Mutating a nanobody against a PIN family toxin

The starting design was a 121-residue nanobody that the modelling could not seat on its target in any reliable orientation. That target was a putative PIN family toxin component of a toxin-antitoxin system. All structures and binding effects described here were computed, and none was measured.

Target sequence: MRLVIDTNLIFSLLLRKNKKLLDILFSEKVELYTPPHLFWELFKHKDRLLKFTNLEENELLDLLLAIFEHIEVISYRRIPKDYREMWFKKLEKCDPADFPFVLTTLVIEGKLWTGDLKLKKCLEENGIEVVITTEELLENLKFYDEHENAYMD

Starting nanobody: QVQLVESGGGLVQAGGSLRLSCAASGYTSDTYPMGWFRQAPGKEREGVAAMLWNTGITLYADSVKGRFTISRDKGKNTVYLQMDSLKPEDTATYYCAANFRIRGGTFYRQWGQGTQVTVSS

Residues are numbered sequentially along each chain, without an antibody numbering scheme. Mutations always refer to the nanobody.

The first mutant, N99L in CDR3, was predicted to be beneficial for binding relative to the starting design. The nanobody now took up a defined position, with L99 against the target's P80 and Y83. Proline and tyrosine rings offer nonpolar surface, which probably suited leucine better than a polar amide. This became the best design so far.

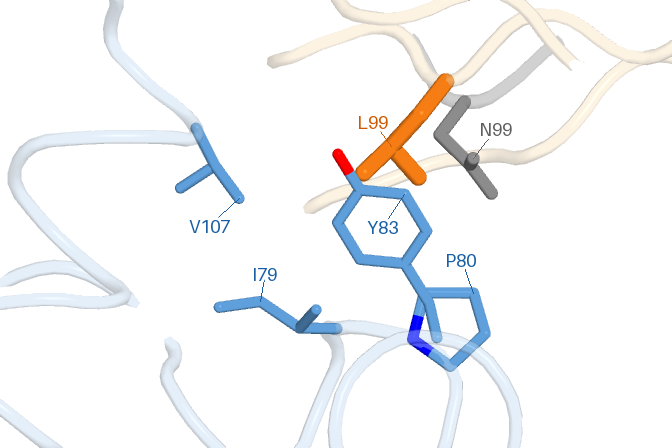
N99L beside target I79, P80, Y83 and V107, with the old side chain gray, the new one orange and target residues blue. Dashes in these pictures mark polar contacts in a single prediction; the discussion ignores those that don't recur across predictions.

In the P33I mutant, in CDR1, the predicted hold on the target was stronger. Isoleucine lay against the target's Y83 as proline had, but the pose shifted. The nanobody's Y32 gained contact with target I79 and E109 and a hydrogen bond to the L106 backbone, while the backbone of nanobody residues 53 to 55 gave up its hydrogen bonds to E109. The benefit may have come from this reseating. P33I was kept.

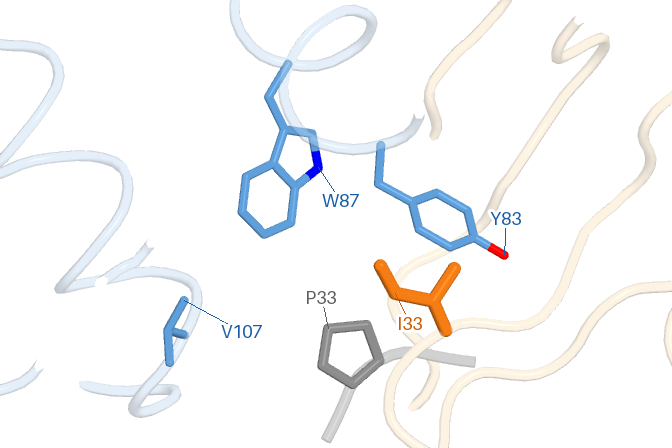
P33I with target Y83, W87 and V107.

With L52A in CDR2, binding was expected to be far poorer. Leucine had rested against the target's W87 and L106, and with alanine there was no longer a dependable pose. A methyl group presumably could not reach across this hydrophobic patch, so leucine stayed.

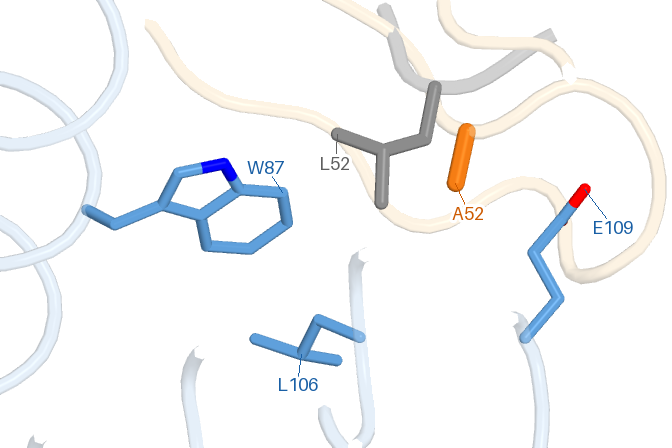
L52A with target W87, L106 and E109.

Y32R+I33V was predicted to be highly detrimental relative to the best design so far, and it too left the pose undefined. Y32 had touched the target's I79, W87, V107 and E109 and hydrogen-bonded to the backbone of L106 and V107, while I33 had met Y83. Arginine put a charge on a largely nonpolar surface and valine shortened its neighbour, but their effects could not be separated. Neither was kept.

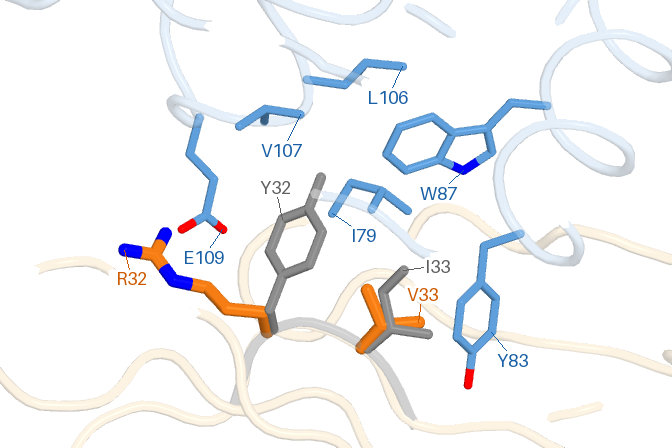
Y32R+I33V laid onto the earlier design's pose, with target I79, Y83, W87, L106, V107 and E109.

In the G105I mutant, in CDR3, the modelled grip was stronger. Glycine had offered a backbone hydrogen bond to the target's R78, whereas isoleucine nestled against I74, R78 and V107. The added hydrophobic contact apparently outweighed losing both that bond and the contact between nanobody R109 and target Y83. G105I joined N99L and P33I in the best design so far.

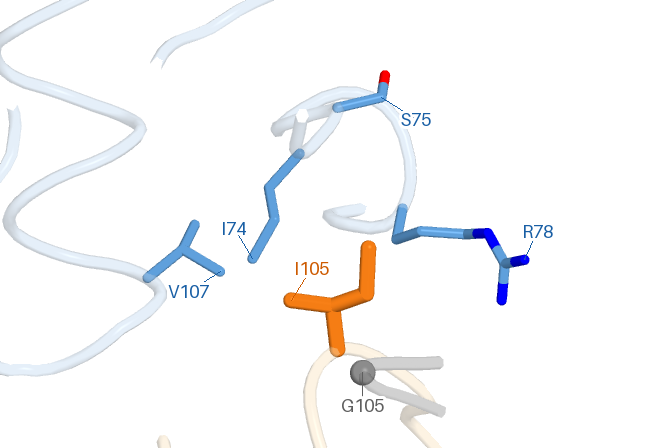
G105I with target I74, S75, R78 and V107.

With L52F+A98F, predicted binding was much poorer. F52 met the same target residues as leucine, W87 and L106. In CDR3, A98 had only grazed the target's Y83, and F98 made no lasting contact with the target. Nanobody R109 regained Y83, but N54 lost its packing against target E109. Either ring could have been too bulky, and the pair was dropped.

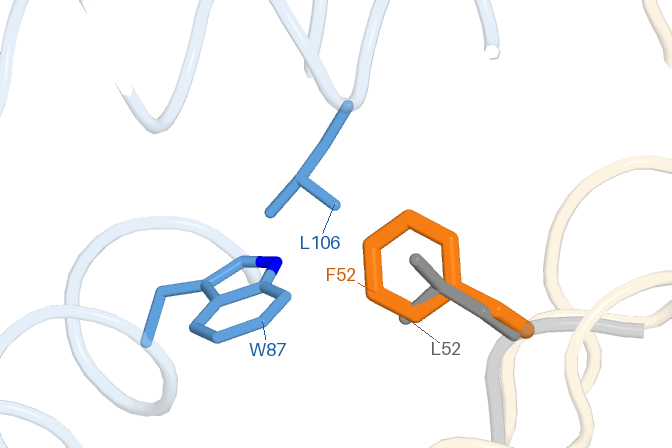
L52F with target W87 and L106.

L52F+N54R was also computed to be strongly detrimental. F52 again lay against the target's W87 and L106. N54 had hydrogen-bonded to target E109, and R54 formed a salt bridge with it and a hydrogen bond to its backbone, while nanobody F107 lost target I79. The new charge pair looked attractive, yet the mutant was discarded. Suspicion fell on L52F, common to both double mutants, although it was never tested alone.

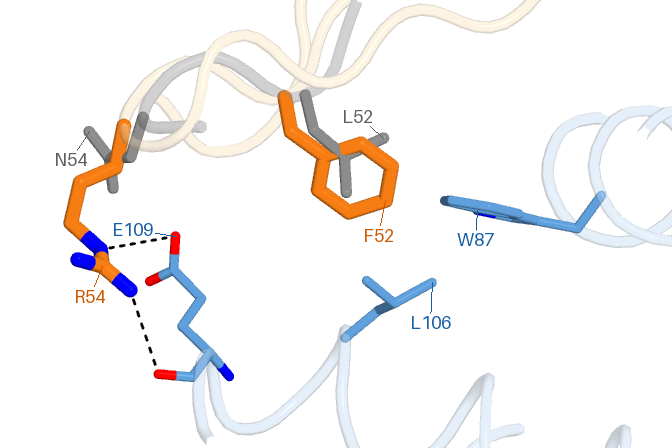
L52F+N54R with target W87, L106 and E109.

In the Y32F mutant, the predicted hold was essentially unchanged. Removing the hydroxyl cost the hydrogen bonds to the backbone of target L106 and V107, but the ring now lay against both residues as well as I79, W87 and E109. Nanobody T106 also gained a hydrogen bond to target R78. The ring therefore seemed to matter more than the hydroxyl. The best design so far retained tyrosine.

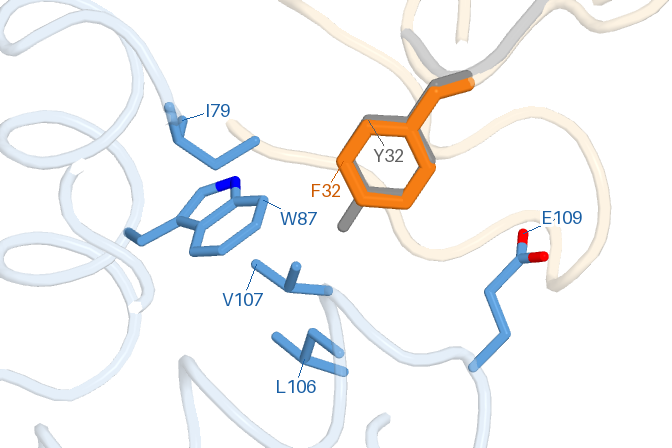
Y32F with target I79, W87, L106, V107 and E109.

With R109H in CDR3, binding was expected to be poorer. Arginine had lain against the target's P80 and formed a salt bridge with D82. Histidine kept P80 and both touched and hydrogen-bonded to Y83, and nanobody L99 picked up target I79. These gains apparently did not repay the lost salt bridge, which a shorter, mostly neutral side chain could not replace. Arginine stayed.

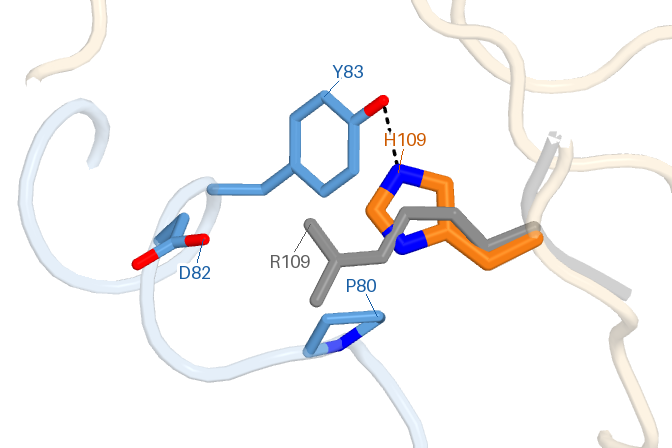
R109H with target P80, D82 and Y83.

R109Y was likewise predicted to be detrimental. Tyrosine contacted the target's P80 and Y83 and replaced the salt bridge to D82 with a hydrogen bond. Elsewhere, nanobody R45 paired with D82, F37 reached target M86 and the G35 backbone hydrogen-bonded to Y83, while Y32 lost its bond to the target's V107 backbone. The mutant was set aside. Both replacements suggested that a positive charge was useful at position 109 itself, since R45 did not make up for it.

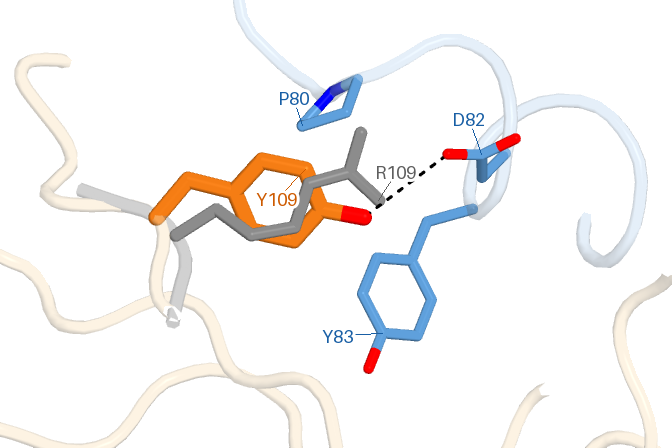
R109Y with target P80, D82 and Y83.

In the Y32F+L52M mutant, the modelled hold was stronger. F32 made the same contacts as in the single mutant, and M52 took over leucine's place against the target's W87 and L106. Nanobody L99 gained target I79, and R109 regained Y83. Because Y32F alone had been neutral, the gain pointed to methionine, at least alongside F32. Its flexible, unbranched chain may have fitted the patch more closely. Both mutations were carried forward.

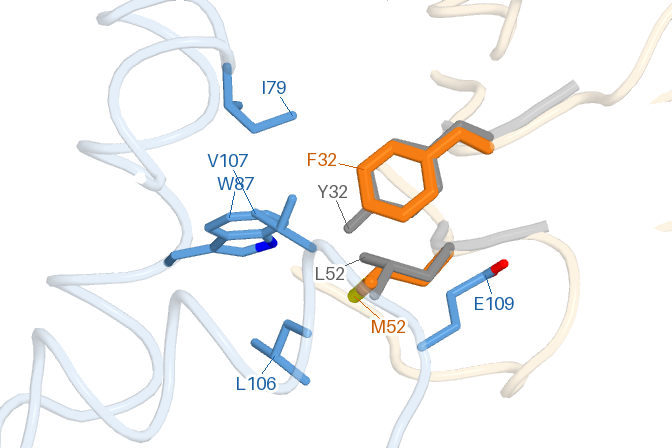
Y32F+L52M with target I79, W87, L106, V107 and E109.

With D30N in CDR1, predicted binding was comparable to that of the best design so far. Neither aspartate nor asparagine made a persistent contact with the target, which probably explained why removing the charge mattered so little. It was not adopted.

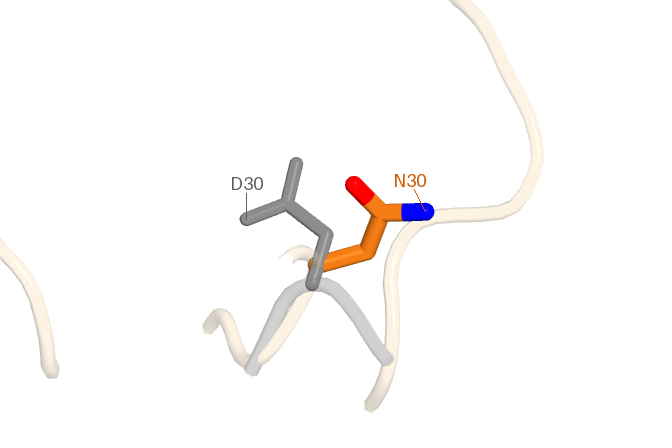
D30N, with no target residue near enough to be drawn.

I33E was computed to be severely detrimental. Glutamate still touched the target's Y83 and added a hydrogen bond to W87, but the surrounding contacts rearranged. Nanobody F32 left target I79 and W87 for Y83, F37 moved from Y83 to M86, and I57 gained W87. A carboxylate is costly to bury among aromatic rings, and it may also have unseated F32. Isoleucine stayed.

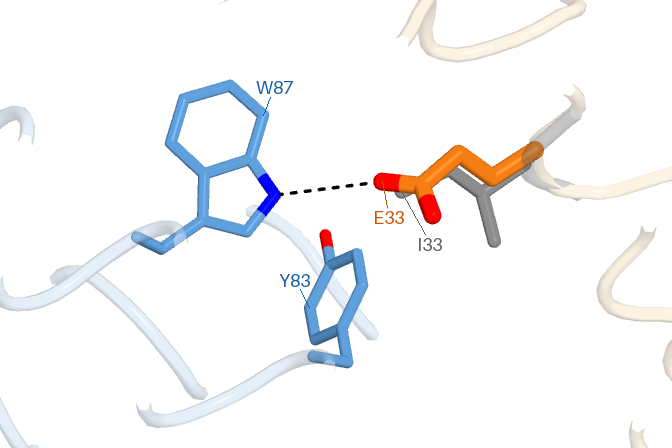
I33E with target Y83 and W87.

In the A98L mutant, the predicted hold was far weaker. Alanine had only brushed the target's Y83, yet with leucine the nanobody could not be placed reliably. So light a contact did not explain the loss. Together with the earlier mutant carrying A98F, it suggested little room here, perhaps because a larger side chain disturbed the base of CDR3. Alanine was retained.

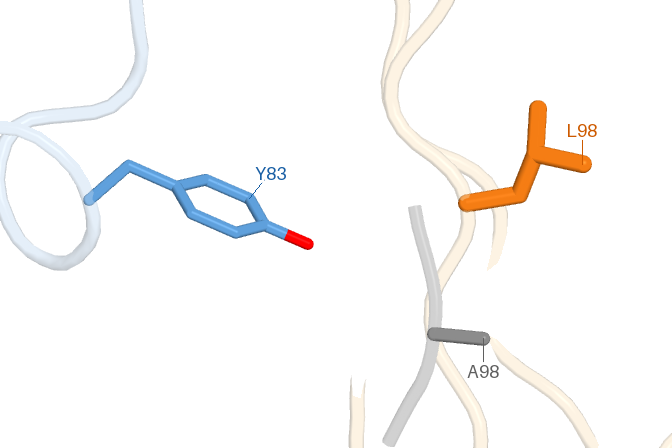
A98L with target Y83.

With I33F, binding was expected to be poorer. Phenylalanine kept isoleucine's contact with the target's Y83 and also reached W87, so the contacts alone did not account for the result. A rigid ring may have fitted less comfortably than a medium-sized aliphatic side chain. It was not kept.

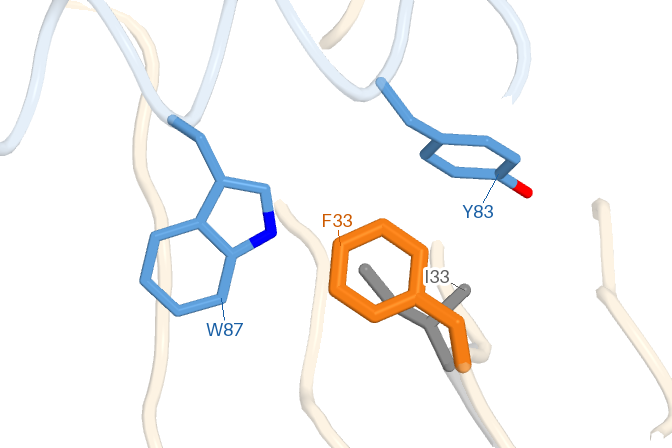
I33F with target Y83 and W87.

A50P in CDR2 was predicted to be roughly neutral for binding. Alanine had touched the target's M86, proline touched both M86 and Y83, and nanobody I57 gained target K90. The site seemed to accept either compact residue, and with no clear gain, alanine stayed.

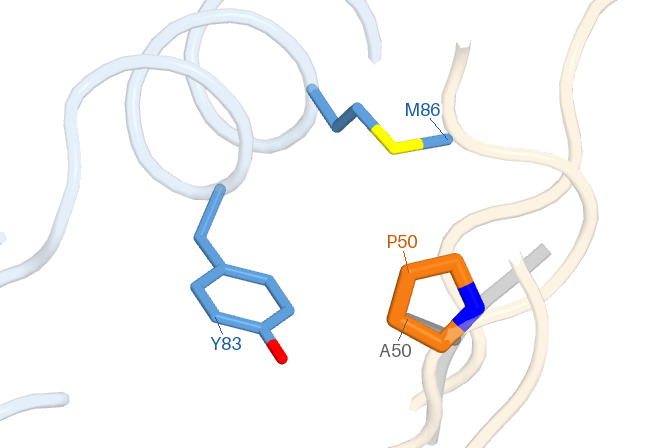
A50P with target Y83 and M86.

In the F107S mutant, in CDR3, the modelled grip was weaker. The phenyl ring had covered the target's I79 and V107, whereas serine scarcely reached I79. A new contact between nanobody A50 and target Y83 evidently did not offset the lost hydrophobic packing, and phenylalanine was retained.

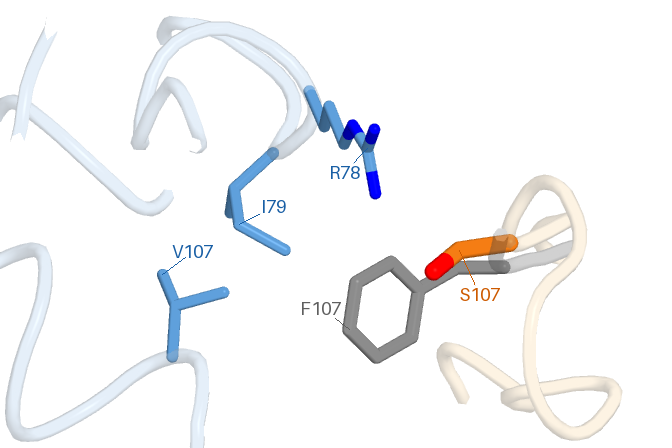
F107S with target R78, I79 and V107.

The best design overall was therefore Y32F+P33I+L52M+N99L+G105I. It had a confidently modelled interface and was predicted to bind far better than the starting nanobody.

Final nanobody: QVQLVESGGGLVQAGGSLRLSCAASGYTSDTFIMGWFRQAPGKEREGVAAMMWNTGITLYADSVKGRFTISRDKGKNTVYLQMDSLKPEDTATYYCAALFRIRGITFYRQWGQGTQVTVSS

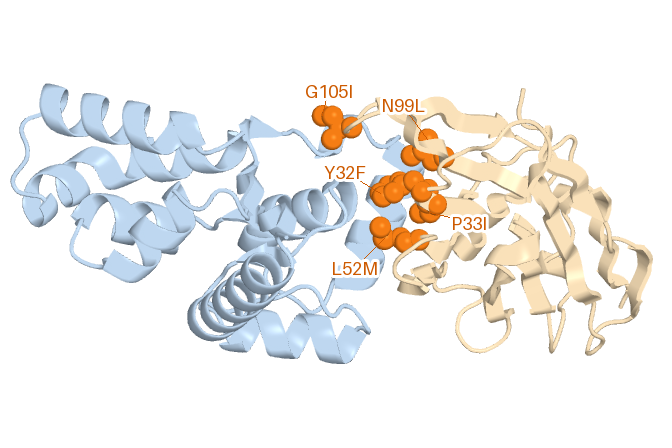
The final complex, with the target pale blue, the nanobody pale orange and the side chains that differ from the start as orange spheres.

Against this target, the predictions favored well-fitted hydrophobic side chains over the surface formed by its I79, P80, Y83, W87, L106 and V107. On the nanobody, that meant an aromatic ring at 32, isoleucine at 33 against Y83, and methionine or, somewhat less well, leucine at 52 against W87 and L106. In CDR3 it meant leucine at 99 against I79 and P80, isoleucine at 105 reaching I74, R78 and V107, and phenylalanine at 107 over I79 and V107.

Around this core, the predictions favored arginine at 109, paired with the target's D82. The final model also had nanobody N54 and R101 engaging target E109, D62 pairing with K89 despite lying near the like-charged E92, and L59 against M86, W87 and K90, although none of these was tested on its own.

The predictions argued against shrinking positions 52 or 107, enlarging A98, putting a carboxylate or a phenyl ring at 33, and trading away the charge at 109. Arginine at 32 and phenylalanine at 52 were also suspect, though they were seen only in double mutants. Extra contacts often came with no predicted gain, and what seemed to count was a side chain of the right size and polarity for its patch of the target.